# Substitutions at the interface between a nanobody and a CARD domain-containing protein

The starting design is a 119-residue nanobody modelled against a largely helical surface of a CARD domain-containing protein from Osteoglossocephalai.

Target sequence: MSQQRTLLKVRTEFVKRVSEANLNQLLDKLLEHGFINDEEMQSVRTKVKAEKARDLIDLVREKGPEACSLLIHTLCEVDQCVSKVMKLI

Starting design: QLQLVETGGGLVKPGGSLRLSCVVSGFTISSYPMAWVRQAPGKELEWVSSIFDKVGKTYYEDSVKGRFTISTDNAKNTLYLQMSSLKPEDTAVYYCARGVFSIEAMDYWGQGTQVTVSS

This is the structural model for those sequences.
């Protein structure tokens, strides 16, 4: 199953369960590794939690499998409990 | 076309060593998390080790810590598993795969190489 399809499968749980603190950590990591630019960061970061989560996961899926792999890895690092519920661990 | 090919398996006595290789084509291994997964006879798939060069992290299942070393040669686009102090319970087919921890979330797999640890 592709990394993009994995994130599509878990999208509802991601939006429901991932904390705002974790969303900001995911955004920081994506910016650090060059998968998003400053304009994209500002656009997503300023939204309320549910919209931020939807925009983040959809943007990452659009960026391709490298970005998806980083998001999955980073989420597993920062929130093992949520990652288990989403079956990423 | 993505392709992962494992080699280096074989028969070895307890306490011995083997190095497994996984030659990858179709993507750059340093850009993705890569994993070794094994299946002992009659058992379920078991995650063994992962490496994600982009973030500088390696991970090991508890029973192989200190005995196995995962690494890459990015010039050859090749993943390695150096296995030392091998035990009969390490007997399995070893697969390389693209993914981090969850077997269900791994998207590309090799065909596997047999490792047999026996007297």
């Amino acid at each position: 199953m592709s990394q993009q399809r994995t994130l599509l499968k878990v999208r509802t749980e991601f939006v429901k369960r991932v904390s705002e603190a974790n969303l900001n950590q995911l955004l920081d990591k994506l910016l650090e590794h060059g998968f998003i630019n400053d304009e994209e960061m500002q656009s997503v970061r300023t939204k309320v939690k549910a919209e931020k989560a939807r925009d983040l996961i959809d943007l990452v899926r659009e960026k391709g499998p490298e970005a998806c792999s980083l998001l999955i890895h980073t989420l597993c690092e920062v929130d093992q409990c949520v990652s288990k519920v989403m079956k990423l661990i | 076309q993505l392709q992962l090919v494992e080699t280096g398996g074989g028969l070895v006595k307890p306490g011995g060593s083997l190095r497994l290789s996984c030659v990858v084509s179709g993507f750059t291994i340093s850009s993705y998390p890569m994993a070794w997964v094994r299946q002992a006879p009659g058992k379920e798939l078991e995650w063994v080790s992962s490496i994600f060069d982009k973030v500088g992290k390696t991970y090991y299942e508890d029973s192989v810590k200190g005995r196995f070393t995962i690494s890459t040669d990015n010039a050859k686009n090749t993943l390695y598993l150096q296995m030392s102090s091998l035990k009969p319970e390490d007997t399995a087919v070893y697969y390389c795969a693209r993914g981090v921890f969850s077997i269900e979330a791994m998207d590309y797999w090799g065909q596997g190489t047999q490792v047999t640890v026996s007297s």

All structures and effects on binding described here come from computation, not experiment. Numbering is sequential along each chain and follows no antibody scheme.

The binder's CDR1 loop rests on target Pro65, Glu66 and Ser69. CDR2 covers target Leu70, His73 and Glu77 and reaches across to His33 and Phe35. CDR3 meets target His73 and Cys76 as well as both ends of the target chain. Each trial modifies the incumbent, the best design so far, and substitutions are carried forward only if the variant improves on it.

## Ala105Gln

Binder Ala105, in CDR3, only grazes target Met1, Gln3 and Thr6. Against the incumbent, the glutamine variant is predicted to bind worse. It has no reliable placement, though a longer side chain may be hard to accommodate here.

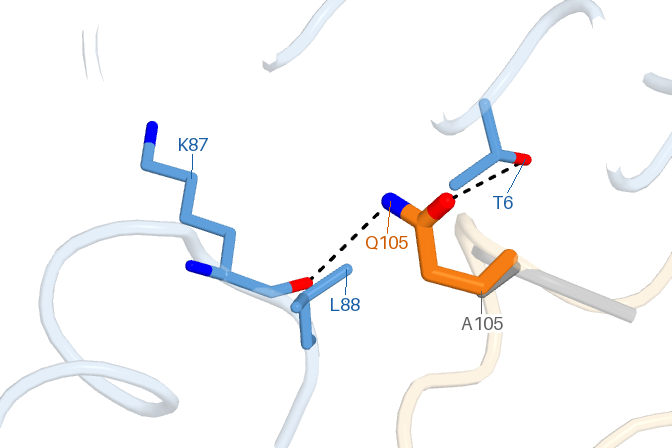
Ala105Gln near target Thr6, Lys87 and Leu88, with the old side chain gray, the new one orange and target residues blue. Each close-up shows one of several predicted models, with close polar atoms joined by dashes; some don't hold up in repeat predictions, and the text doesn't count them.

## Ser31Ile + Lys57Gly + Arg98Ser

Binder Ser31 hydrogen-bonds to target Glu66, Lys57 forms a salt bridge with target Glu77, and Arg98 brushes target Gln3 and Pro65. This variant's predicted affinity decreases sharply. Its contacts are uncertain, but losing polar partners for both glutamates is a plausible cost.

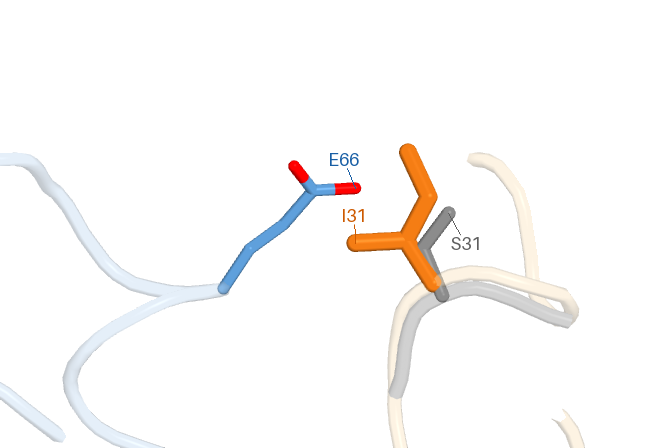
Ser31Ile beside target Glu66, overlaid on the incumbent's pose.

## Lys54Tyr

Binder Lys54, in CDR2, lies against target His33 and Phe35. When tyrosine replaces it, binding is expected to weaken greatly. No dependable arrangement emerges. A rigid, neutral ring may be a poor replacement for a flexible cation near target Glu66.

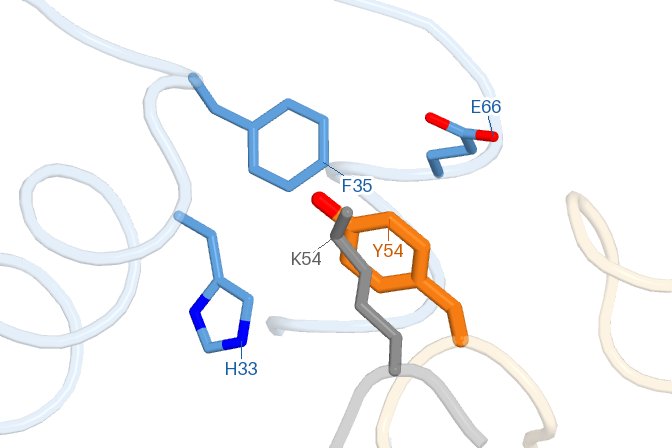
Lys54Tyr with target His33, Phe35 and Glu66.

## Val55Ala + Tyr59Phe + Ala105Gly

Binder Val55 rests on target His73, Tyr59 hydrogen-bonds to target His73 and Glu77, and Ala105 skims the target's N-terminus. With these substitutions, affinity is predicted to fall steeply. The variant cannot be placed with confidence. Removing the tyrosine hydroxyl and trimming the valine could loosen the hold on target His73, although neither is tested alone.

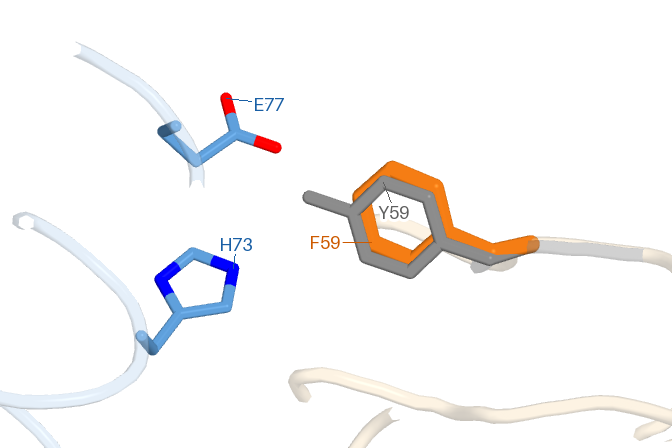
Tyr59Phe with target His73 and Glu77, superimposed on the incumbent's pose.

## Tyr32Trp + Arg98Phe + Phe101Ile

Binder Tyr32 covers target Pro65 and Glu66, Arg98 lightly meets target Gln3 and Pro65, and Phe101 sits against target Cys76 and Ile89. The variant loses much of its computed affinity. Its geometry is unresolved, so crowding by the larger rings and loss of the aromatic contact at target Cys76 are both possible causes.

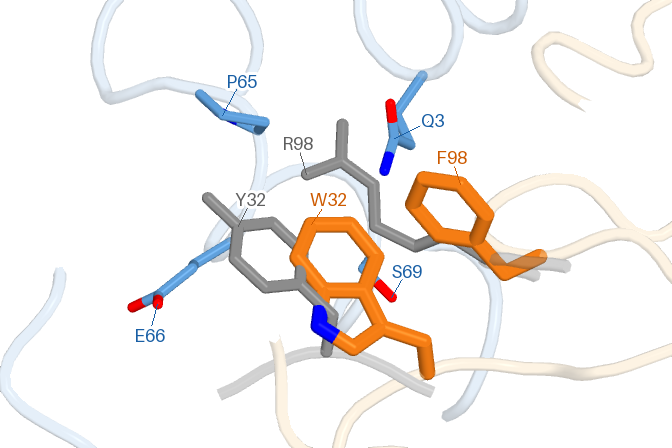
Tyr32Trp + Arg98Phe with target Gln3, Pro65, Glu66 and Ser69.

## Ser102Ile

Binder Ser102, in CDR3, hydrogen-bonds to the backbone of target Lys87 and touches target Leu88 and Ile89. After Ser102Ile, predicted affinity is far lower. No trustworthy complex results. Isoleucine's side chain cannot make that bond, and its branched bulk may displace the target's C-terminal loop.

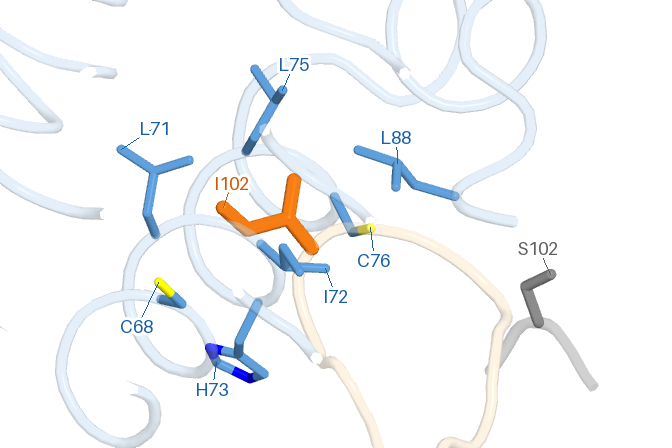
Ser102Ile laid onto the incumbent's pose, near target Ile72, His73, Cys76 and Leu88.

## Phe52Tyr

Binder Phe52, in CDR2, packs against target Leu70 and His73. Compared with the incumbent, the tyrosine variant is predicted to bind better, and it becomes the new incumbent. The ring keeps both contacts and adds a hydrogen bond to the backbone of target Leu70, while binder Tyr59 gains packing against target His73. The hydroxyl probably helps by anchoring a ring that already fits this helix.

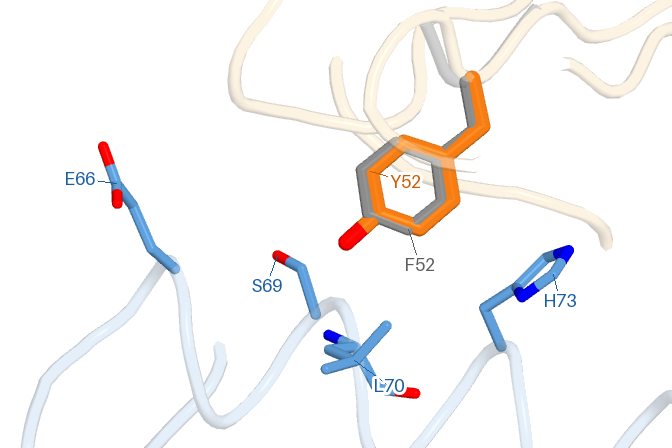
Phe52Tyr with target Glu66, Ser69, Leu70 and His73.

## Tyr32Asn + Tyr59Gln + Ala105Lys

Binder Tyr32 contacts target Pro65 and Glu66, Tyr59 bonds to target His73 and Glu77, and Ala105 scarcely reaches target Gln3 and Thr6. The variant's modelled affinity decreases greatly. Its placement is doubtful, but smaller amides are unlikely to reproduce the packing of both rings, and lysine may crowd CDR3.

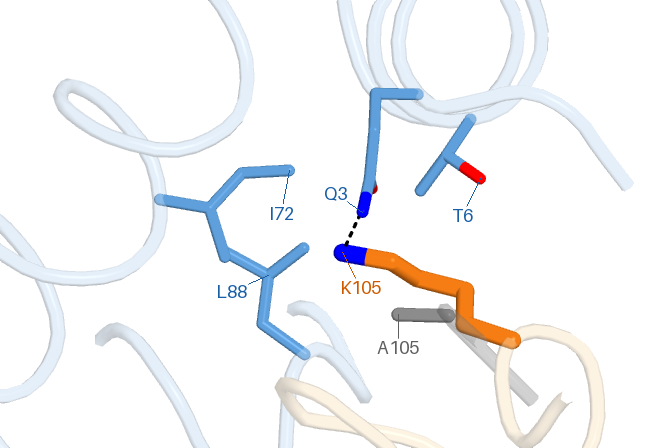
Ala105Lys with target Gln3, Thr6, Ile72 and Leu88.

## Tyr32Ile + Val55Thr + Asp107Met

Binder Tyr32 lies on target Pro65 and Glu66, Val55 on target His73, and Asp107 on target Ser2 and Gln3. When all three are replaced, binding is expected to weaken severely. Without a reliable structure, the loss of the ring cannot be separated from the changes in polarity.

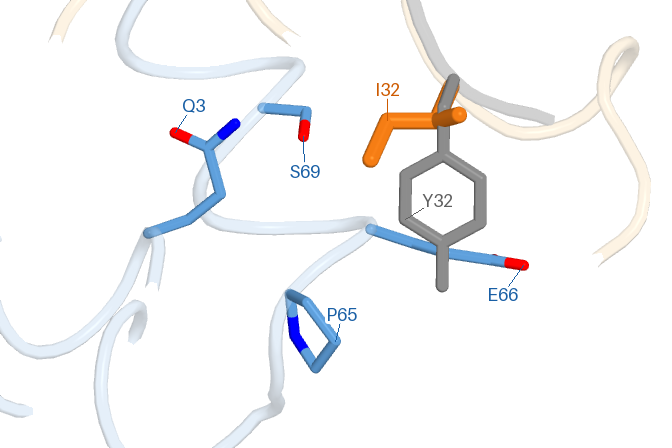
Tyr32Ile overlaid on the incumbent's pose, with target Gln3, Pro65, Glu66 and Ser69.

## Val55Gln

Binder Val55 presents a compact nonpolar surface to target His73. With glutamine here, affinity is predicted to drop a long way. The new contacts are unclear, but a longer, polar side chain presumably fits less snugly against the histidine ring.

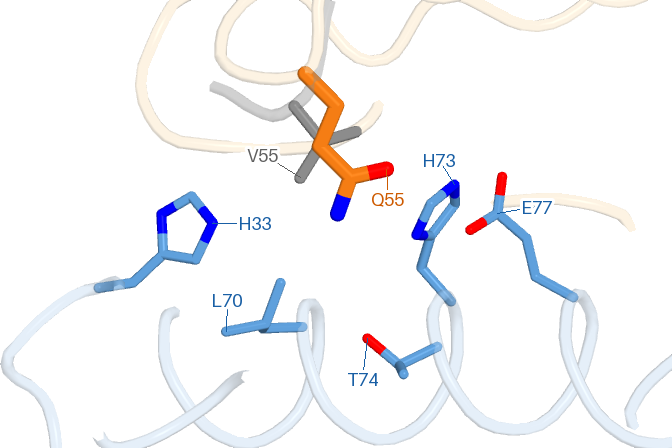
Val55Gln in the incumbent's pose, with target His33, Leu70, His73, Thr74 and Glu77.

## Ser31Lys + Lys54Arg + Ala105Gly

In the incumbent, binder Ser31 touches target Glu66, Lys54 lies on target His33 and Phe35, and Ala105 grazes target Gln3 and Thr6. The variant gains predicted affinity, and all three substitutions join Phe52Tyr in the incumbent.

Binder Lys31 still rests on target Glu66. Arg54 retains its predecessor's packing and adds a hydrogen bond to target His33 and a salt bridge with target Glu66. In CDR3, the Gly105 backbone hydrogen-bonds to target Gln3, Glu104 forms a salt bridge with target Lys9, and Met106 makes a backbone-to-backbone hydrogen bond with target Met1. Arginine's broad guanidinium group seems suited to bridging its partners, and glycine may let CDR3 settle closer, but no single substitution can be given the credit.

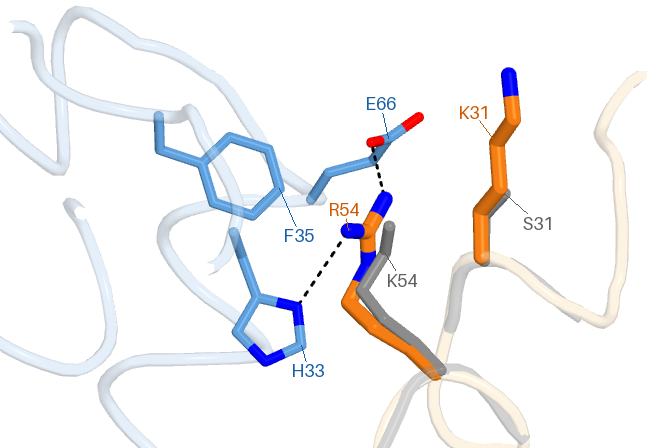
Lys54Arg + Ser31Lys with target His33, Phe35 and Glu66.

## Lys31Asn + Ser102Ile + Asp107Gln

Binder Lys31 meets target Glu66, Ser102 bonds to the backbone of target Lys87, and Asp107 touches target Ser2 and Gln3. After these substitutions, computed affinity is much lower. No convincing pose is found. Ser102Ile, already costly alone, may be enough to explain the loss.

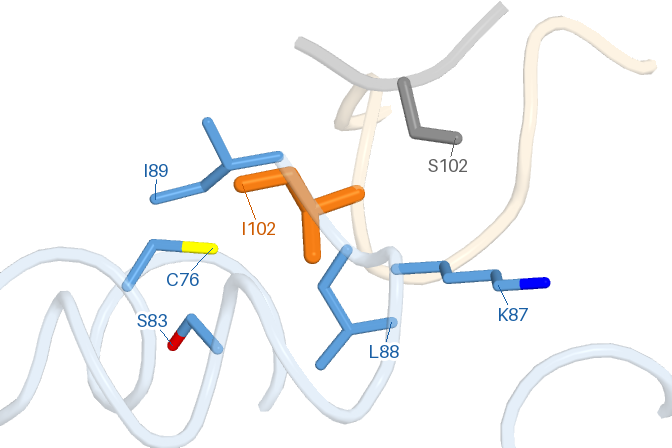
Ser102Ile superimposed on the incumbent's pose, with target Cys76, Ser83, Lys87, Leu88 and Ile89.

## Tyr32Asn + Ser102Ile + Gly105Arg

Binder Tyr32 covers target Pro65 and Glu66, while Ser102 and Gly105 hydrogen-bond to target Lys87 and Gln3, respectively. Relative to the incumbent, predicted binding is far worse. The arrangement is uncertain. Ser102Ile is again suspect, perhaps compounded by the missing ring and arginine's bulk.

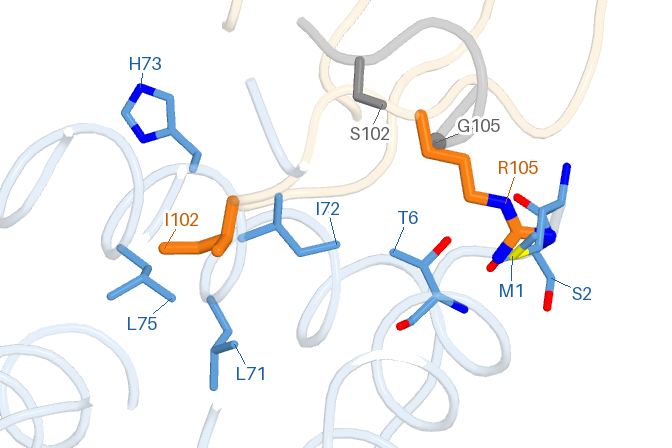
Ser102Ile + Gly105Arg laid onto the incumbent's pose, near target Met1, Ser2, Thr6 and Ile72.

## Pro33Gln + Tyr52Asn + Gly105Asn

Binder Pro33 touches target Ser69, Tyr52 spans target Ser69, Leu70 and His73, and Gly105 bonds to target Gln3. The variant's predicted affinity decreases markedly. Contacts cannot be assigned securely, but replacing both rings probably strips packing from the target helix.

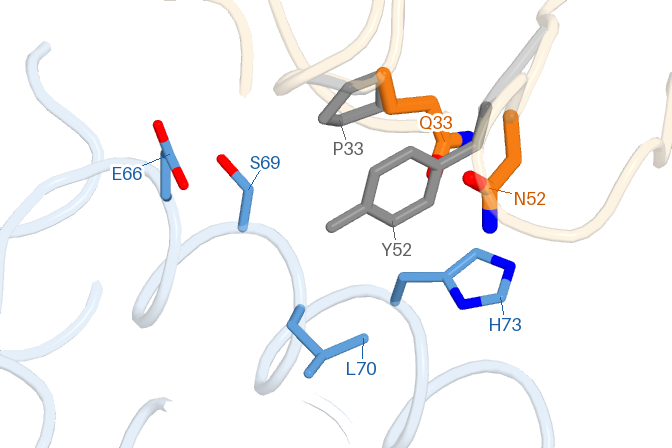
Tyr52Asn + Pro33Gln overlaid on the incumbent's pose, with target Glu66, Ser69, Leu70 and His73.

## Met106Leu

The backbone of binder Met106 hydrogen-bonds to that of target Met1. When leucine is introduced, binding is expected to weaken greatly. Leu106 only brushes target Met1, and binder Glu104 loses its salt bridge with target Lys9. Binder Ser102 exchanges packing on target Leu88 for a hydrogen bond to its backbone, and Val100 gains contact with target Ile72. Because the original bond uses only backbone atoms, leucine's branching probably acts indirectly, by shifting CDR3.

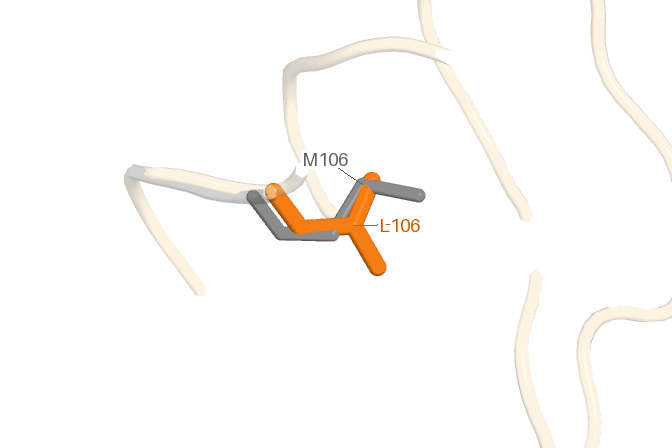
Met106Leu, with no target residue near enough to be drawn.

## Tyr52Asn

Binder Tyr52 lies across target Ser69, Leu70 and His73 and bonds to the Leu70 backbone. With asparagine in its place, affinity is predicted to fall sharply. The variant has no secure placement. Asparagine can hydrogen-bond, but probably lacks the reach and flat surface needed here.

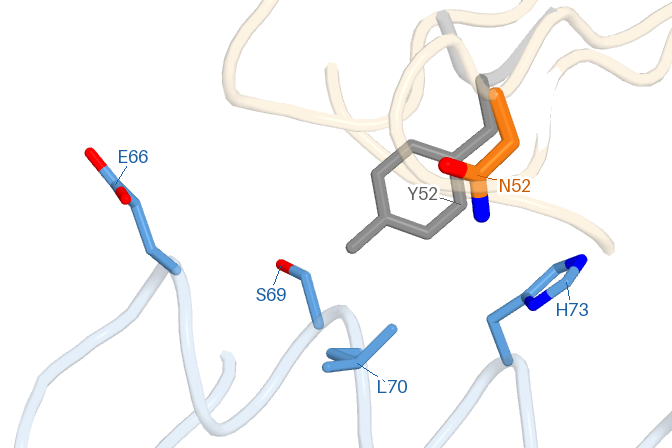
Tyr52Asn in the incumbent's pose, with target Glu66, Ser69, Leu70 and His73.

## Asp107Asn

Binder Asp107, in CDR3, rests against target Ser2 and Gln3. The asparagine variant loses a great deal of predicted affinity. No reliable complex is obtained. As the size hardly changes, the negative charge may matter, although the incumbent's contacts do not explain why.

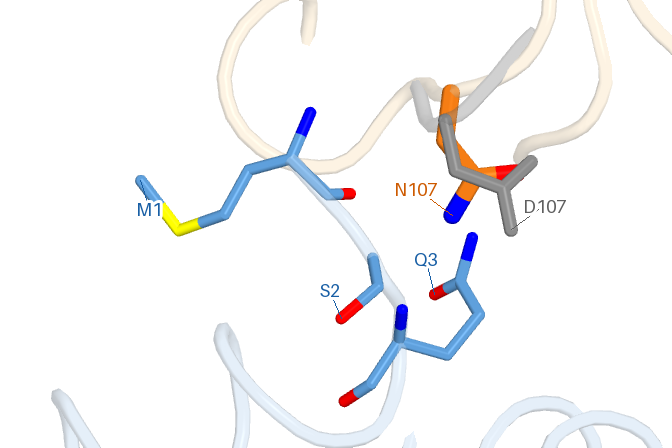
Asp107Asn superimposed on the incumbent's pose, with target Met1, Ser2 and Gln3.

## Phe52Tyr + Ser31Lys + Lys54Arg + Ala105Gly

The best design carries these four substitutions. Its interface is modelled with confidence, and it is predicted to bind far better than the starting design.

Final design: QLQLVETGGGLVKPGGSLRLSCVVSGFTISKYPMAWVRQAPGKELEWVSSIYDRVGKTYYEDSVKGRFTISTDNAKNTLYLQMSSLKPEDTAVYYCARGVFSIEGMDYWGQGTQVTVSS

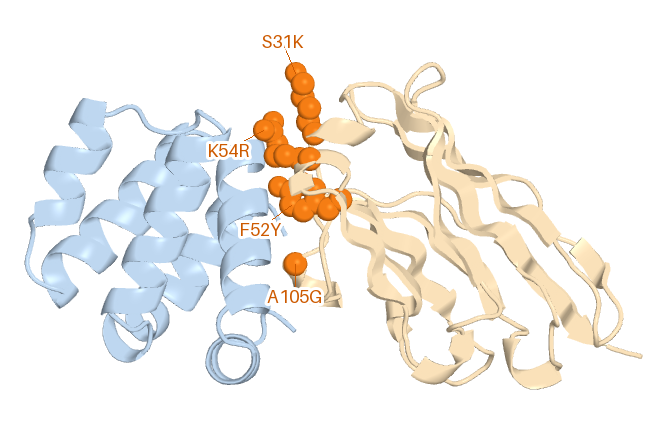
The final complex, with the target pale blue, the binder pale orange and side chains that differ from the start as orange spheres.

Along the target helix from Pro65 to Glu77, the predictions favor rings and compact side chains supported by polar bonds. Binder position 52 does best with tyrosine, which both packs and bonds to the target backbone, and position 55 prefers valine to glutamine against target His73. Binder Tyr32, Pro33, Lys57, Tyr59, Val100 and Phe101 complete this surface, although their individual contributions are untested. Near target His33 and Glu66, a long cation is favored at binder position 54, with arginine and Lys31 supported only as part of a combination.

At the target's termini, the predictions favor a closely fitting CDR3: a small hydrogen-bonding serine at 102, glutamate at 104 facing target Lys9, little or no side chain at 105, methionine at 106 and aspartate at 107. They disfavor added bulk at binder positions 102 and 105, tyrosine at 54 and loss of the ring at 52. Even conservative changes at 106 and 107 carry a large predicted cost.